Scientist: The starting design is a 126-residue nanobody against an LXG domain-containing protein from Planococcus halotolerans.

The target sequence is MTGLEELNKKLSDLQSNANSISGQNSVPLNELFTRKFMESNTKGFTDISSFFDASPFVLEKQEDLNSIPADELDIYVSKNTLFNSWKEMLSKAGSEWTVKQLGL

The nanobody starts as QVQLQESGGGLVQAGGSLRLSCAASGNIFNINLMGWYRQAPGKERELVASILSDGRIKYADSVKGRFTISRDNAKNTVYLQMNSLKPEDTAVYYCAARVFIDDPDDPTALKYRDYWGQGTQVTVSS

Modelled complex:
Amino acid sequence: MTGLEELNKKLSDLQSNANSISGQNSVPLNELFTRKFMESNTKGFTDISSFFDASPFVLEKQEDLNSIPADELDIYVSKNTLFNSWKEMLSKAGSEWTVKQLGL
Amino acid sequence: QVQLQESGGGLVQAGGSLRLSCAASGNIFNINLMGWYRQAPGKERELVASILSDGRIKYADSVKGRFTISRDNAKNTVYLQMNSLKPEDTAVYYCAARVFIDDPDDPTALKYRDYWGQGTQVTVSS
């Protein structure tokens, strides 16, 4: 029963990104930003939710990231991580995800 | 759009060496990963070696110490040096690239696309 609920949630999460379905693939932030990644690359955070909870941004859900000016997000990232921008942080997490996906 | 062209395959005796090349062309600026996969008849395609844009390298356990991946950034080409070849290395070798897609309108996910070459045959005789 719980395994089926987890599968349905994963399928729903994957289908929420129309671009990944239509010929591009997409990795949600929850899969990118593992505990290991956050602990290794940020200043004192273990998950992406706590990282944004400590920010000056008012976010109720991840989609609210679209409302943050890119330069303000980059400043927050540069102050609290090893990265100079949000794009750099995503790219590093994507590289780690890719190595794990393909190297297993 | 990225195009990948493999070369350097062929027939070689066990214990011998081959060097594979994969040249990337097209919209190459966002390639994050290049790598080599192989597929023997009746088997699943498997990772052989990969190299990330940050220089990190991964090898399959079966090829560690025998195969070396490298990149020539000026030519947008990756190489696979295959030494001490064994009959079980016989396969079609495919070059692959992963391109991260910059979508400034959606920062909530990482988007990517994978590209594949047509493959080059490597045959190792005993």

How does it sit?

Colleague: All structures and outcomes here are computed, and none comes from an assay. Numbering is sequential along each chain, not by an antibody scheme. CDR1, CDR2 and part of CDR3 lie along the target's helical stretch from K87 to L102. Further along CDR3, binder L110 and Y112 make backbone hydrogen bonds with V27 and N25 in a target strand. Each variant is compared with the best design so far, the incumbent.

Scientist: Does L110->G in CDR3 reduce the binder's hold on the target?

Colleague: Yes, the predicted hold is greatly reduced. Leucine rests against target L32 while its backbone bonds to V27. With glycine, no reliable binding arrangement emerges. Removing the side chain probably both empties that space and loosens the backbone.

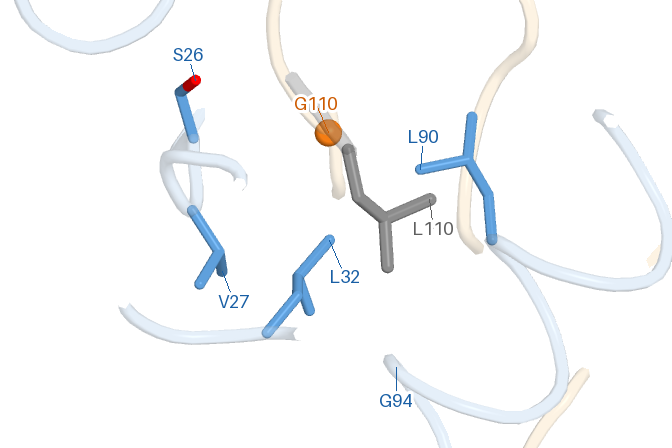
L110->G, overlaid on the earlier design's pose near target V27, L32 and L90, with the old side chain gray, the new residue orange and target residues blue. Throughout, dashed lines are the polar contacts of just the one model drawn; only those that persist from model to model count as bonds in the text.

Scientist: Is binding lost with L110->Q?

Colleague: No, predicted binding is gained, and this becomes the incumbent. Glutamine keeps the contacts with target V27 and L32. Binder T108 gains a backbone hydrogen bond with target L29, while binder L52 leaves target S95. The position seems to need a substantial side chain, though not a purely hydrophobic one.

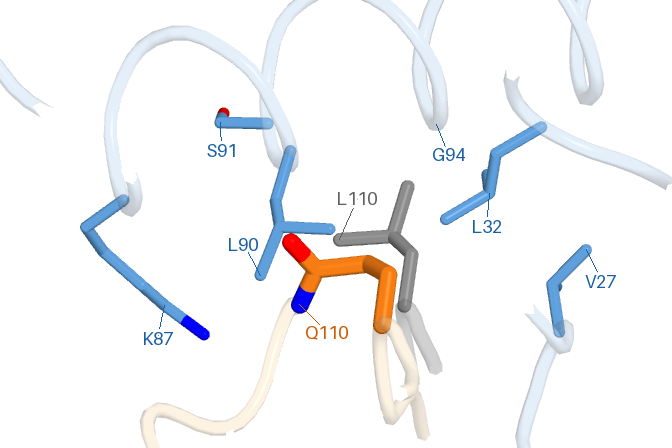
L110->Q beside target V27, L32, L90 and S91.

Scientist: Does the R56->H variant, in CDR2, bind less or more avidly than the incumbent?

Colleague: Far less avidly, by prediction. Arginine forms a salt bridge with target E96, despite lying near the positive K92. Histidine, shorter and mostly neutral, makes no lasting contact, so the missing bridge is the likely cost.

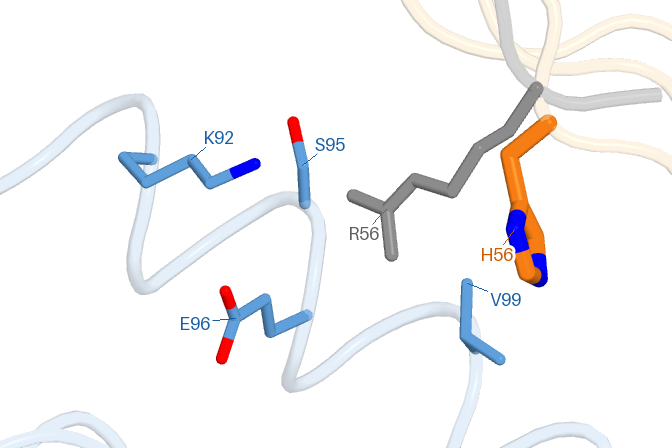
R56->H with target K92, E96 and V99.

Scientist: Would P107->L, in CDR3, bind better or worse?

Colleague: Better in the model, so it joins Q110 in the incumbent. Proline lies against target L65 and N66, with a backbone hydrogen bond to W86. Leucine keeps that bond, packs against L65 and W86, and adds a backbone bond to N66. It plausibly fills this hydrophobic patch better, and unlike proline it has a backbone NH to donate.

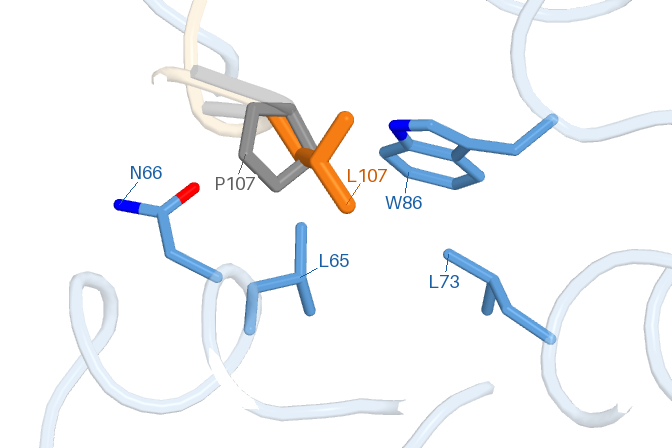
P107->L among target L65, N66, L73 and W86.

Scientist: Does R56->Y weaken the hold?

Colleague: Yes, the computed hold is much weaker. Tyrosine settles against target V99 but gives up the E96 salt bridge, and binder K58 loses contact with target L104. The new packing apparently cannot replace the charge pair.

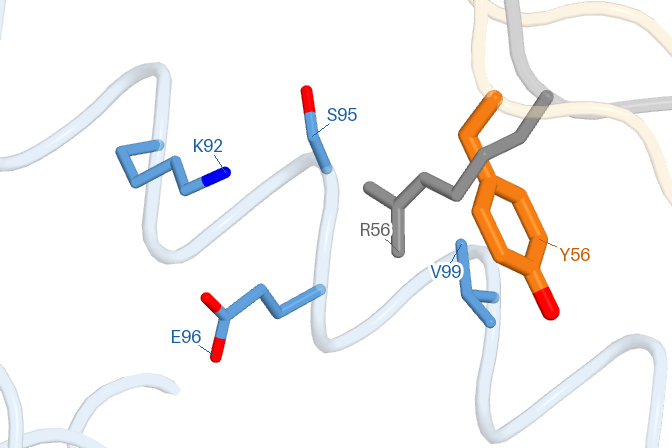
R56->Y near target K92, E96 and V99.

Scientist: Is binding lost with R56->I?

Colleague: Yes, predicted binding declines sharply. Isoleucine cannot pair with target E96 and finds no stable partner. Binder F100 also comes away from target S91 and S95, suggesting the effect spreads to CDR3.

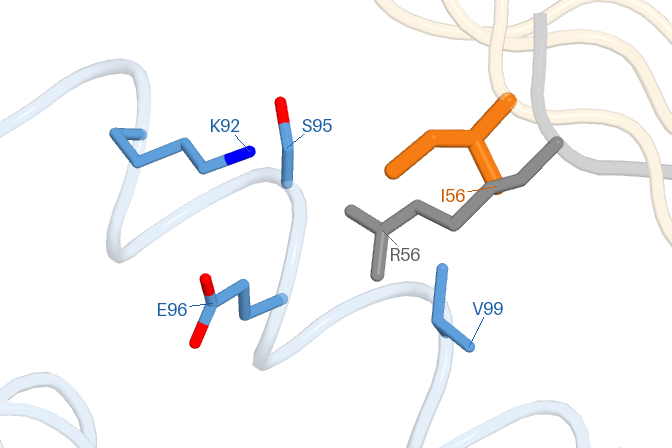
R56->I with target S95, E96 and V99.

Scientist: Does A109->Y, in CDR3, bind less or more avidly?

Colleague: The prediction is far less avidly. Alanine only grazes the target's S26 to L29 stretch, L32 and L90. Tyrosine presses on S26, V27 and P28, while binder F100 loses target S91 and S95. I infer that the ring is too bulky here and shifts the loop.

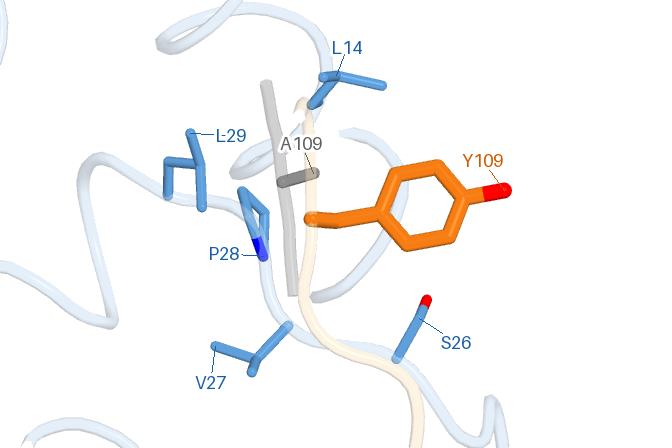
A109->Y against target S26, V27, P28 and L29.

Scientist: Would S50->K, in CDR2, bind better or worse?

Colleague: Far worse, as modelled. Serine just brushes target L102, lysine just brushes L102 and L104, and binder R98 loses its hydrogen bond to target Q101. Those small shifts hardly explain the drop, though an unpaired charge beside leucines could be costly.

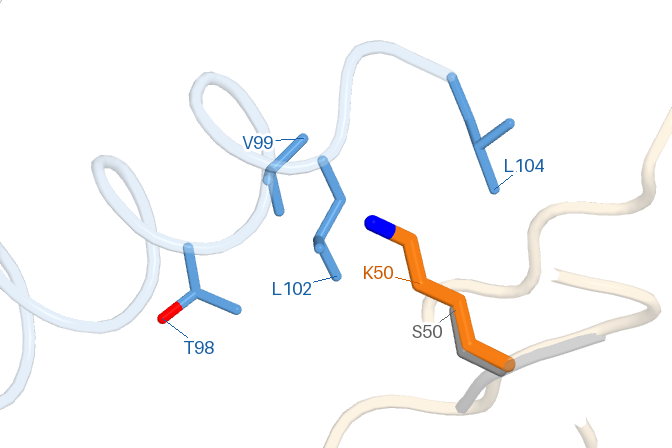
S50->K near target V99, L102 and L104.

Scientist: Does F100->D, in CDR3, loosen the hold?

Colleague: Yes, the expected hold is reduced. The phenylalanine ring lies over target S91, G94 and S95, where small residues leave the helix surface accessible. Aspartate offers a hydrogen bond to S91, which seems poor compensation for that nonpolar cover.

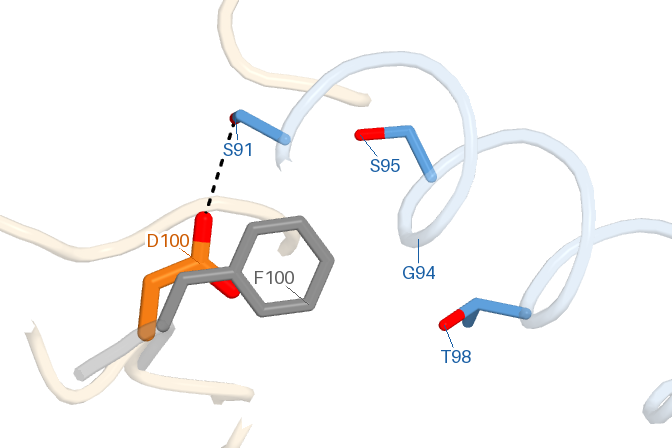
F100->D over target S91, G94 and S95.

Scientist: Is binding lost with D54->P in CDR2?

Colleague: Yes, computed binding declines. In the incumbent, aspartate sits near the like-charged target E96. Proline removes that repulsion but makes no consistent contact, and binder L52 slips off target V99. Its rigid backbone may distort CDR2.

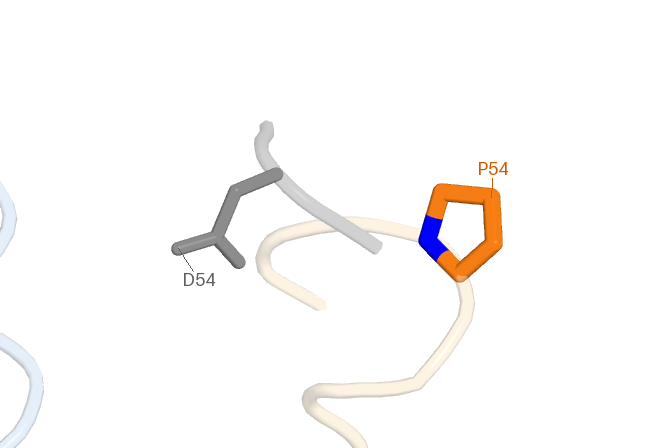
D54->P, with the old binder overlaid on the new pose and no target residue near enough to draw.

Scientist: Does R56->F bind less or more avidly?

Colleague: Far less avidly, the model says. Like tyrosine, phenylalanine reaches target V99 and forfeits the bridge to E96. Histidine, tyrosine, isoleucine and phenylalanine all lose that bridge and all fare badly, which points to a need for arginine's reach and charge.

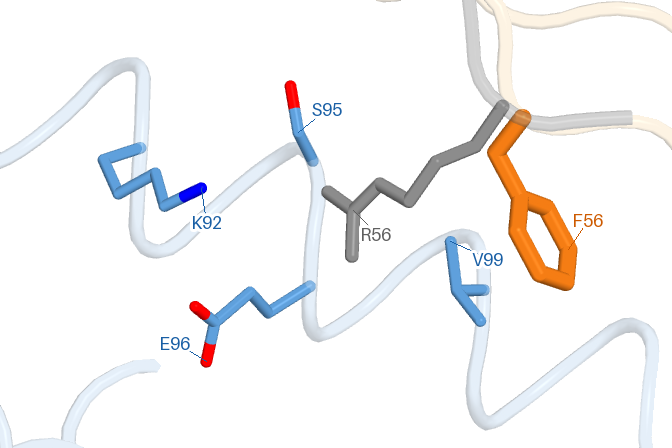
R56->F beside target K92, E96 and V99.

Scientist: Would R98->K, in CDR3, bind better or worse?

Colleague: It is predicted to bind worse. Arginine hydrogen-bonds to target T98 and Q101, whereas lysine only skims W97 and T98. Binder N32 and L33 pick up contacts with T98, but binder L107 loses target W86. Keeping the charge is apparently not enough.

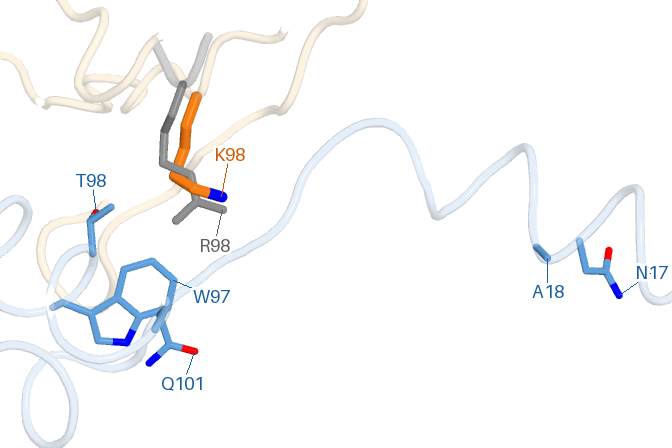
R98->K near target W97, T98 and Q101.

Scientist: Does T108->I, in CDR3, reduce the hold?

Colleague: Yes, the modelled hold is weaker. Isoleucine keeps threonine's backbone bond to target L29 and its packing on L29, Q62 and L65, and also reaches E63. But binder L107 loses target L65, so the larger side chain may nudge its neighbor aside.

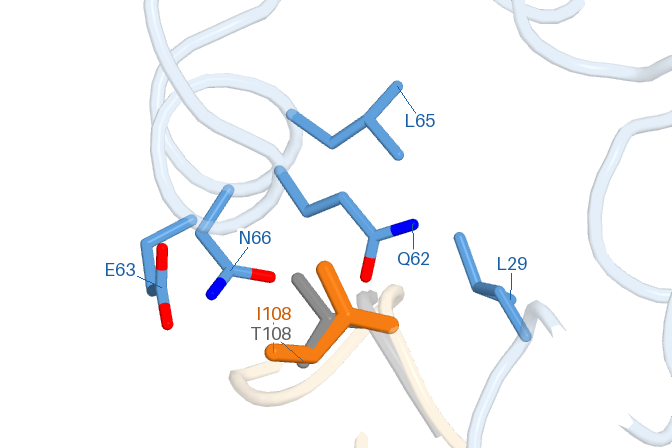
T108->I among target L29, Q62, E63 and L65.

Scientist: Is binding lost with D102->Q in CDR3?

Colleague: Yes, expected binding declines. Glutamine still lies against target K87 but cannot form aspartate's salt bridge, and binder K111 leaves target S26. The negative charge probably matters here.

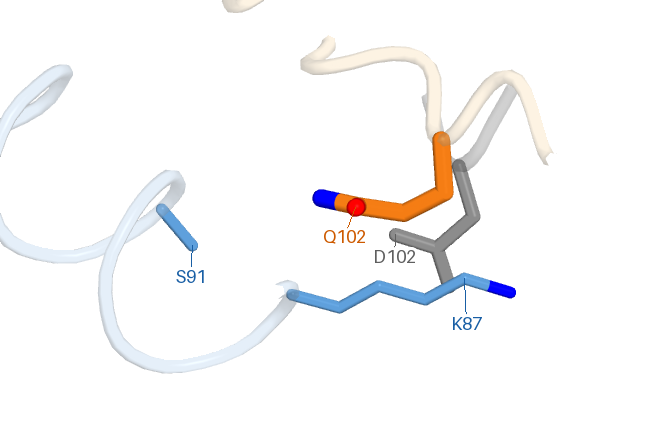
D102->Q with target K87 and S91.

Scientist: Does L33->M, in CDR1, bind less or more avidly?

Colleague: About equally avidly in the prediction, so leucine stays. It packs against target L102, which methionine touches only lightly. This contact seems to tolerate a similar hydrophobic side chain.

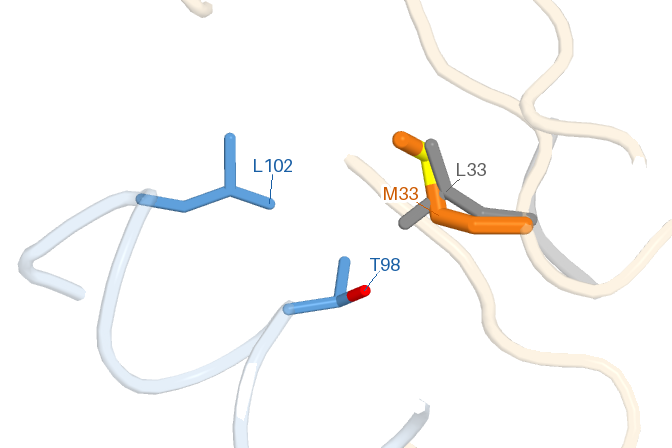
L33->M near target T98 and L102.

Scientist: Would D106->E, in CDR3, bind better or worse?

Colleague: Worse, as computed. Aspartate grazes target N66, and the longer glutamate grazes K87 too. Binder D103 gains a backbone hydrogen bond to K87, but binder D102 loses both its packing and its salt bridge there. The rearrangement probably costs more than it returns.

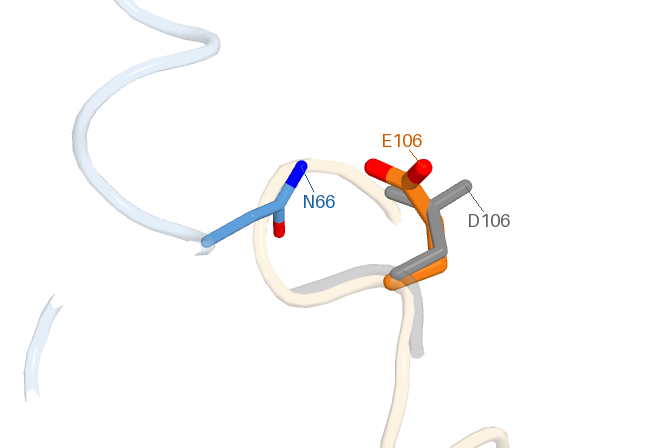
D106->E beside target N66.

Scientist: Does R98->Q weaken the hold?

Colleague: No, the predicted hold becomes firmer, and the replacement is carried forward with L107 and Q110. Glutamine keeps the hydrogen bond to target T98 and drops the one to Q101. Since lysine loses both, the T98 bond may matter more than charge. The contacts alone don't explain why glutamine beats arginine.

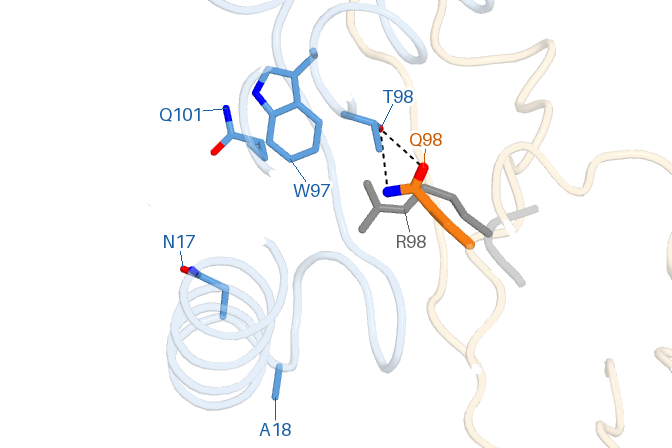
R98->Q with target W97, T98 and Q101.

Scientist: Is binding lost with F100->Y?

Colleague: Yes, modelled binding declines. Tyrosine still packs on target S91 and G94, and trades packing on S95 for hydrogen bonds to S95 and the backbone of G94. As with aspartate, added polar contacts bring no gain, perhaps because burying a polar group means stripping away its water.

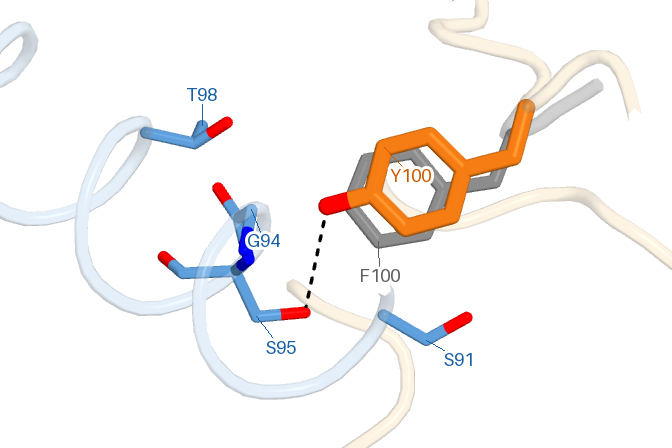
F100->Y over target S91, G94 and S95.

Scientist: Which design is best overall?

Colleague: The one carrying L110->Q, P107->L and R98->Q. It is predicted to bind far better than the start, with a confidently modelled interface in which binder Q110 also hydrogen-bonds to the backbone of target S91.

Its sequence is QVQLQESGGGLVQAGGSLRLSCAASGNIFNINLMGWYRQAPGKERELVASILSDGRIKYADSVKGRFTISRDNAKNTVYLQMNSLKPEDTAVYYCAAQVFIDDPDDLTAQKYRDYWGQGTQVTVSS

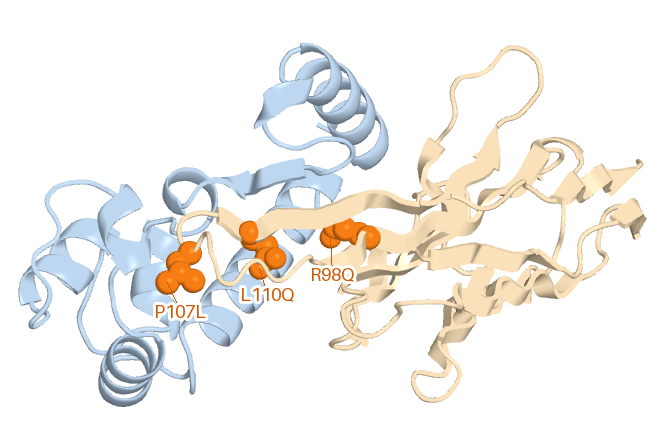
The final complex, with the target pale blue, the binder pale orange and the side chains that differ from the start as orange spheres.

Scientist: What does this target want from a binder?

Colleague: The predictions favor a CDR3 whose backbone at 108, 110 and 112 pairs with target L29, V27 and N25. Along that loop they favor leucine at 107 against target L65 and W86, threonine at 108, a small residue at 109 and glutamine at 110. Facing the helix, they favor binder R56 paired with target E96, binder D102 paired with target K87, a nonpolar ring at 100 over target G94, and glutamine at 98 bonding to target T98. Position 33 accepts leucine or methionine.

They disfavor breaking either salt bridge, adding bulk at 106, 108 or 109, and polar groups at 100, along with glycine at 110, proline at 54 and lysine at 50 or 98. On this surface, a new contact often fails to improve predicted binding when an established one is lost alongside it.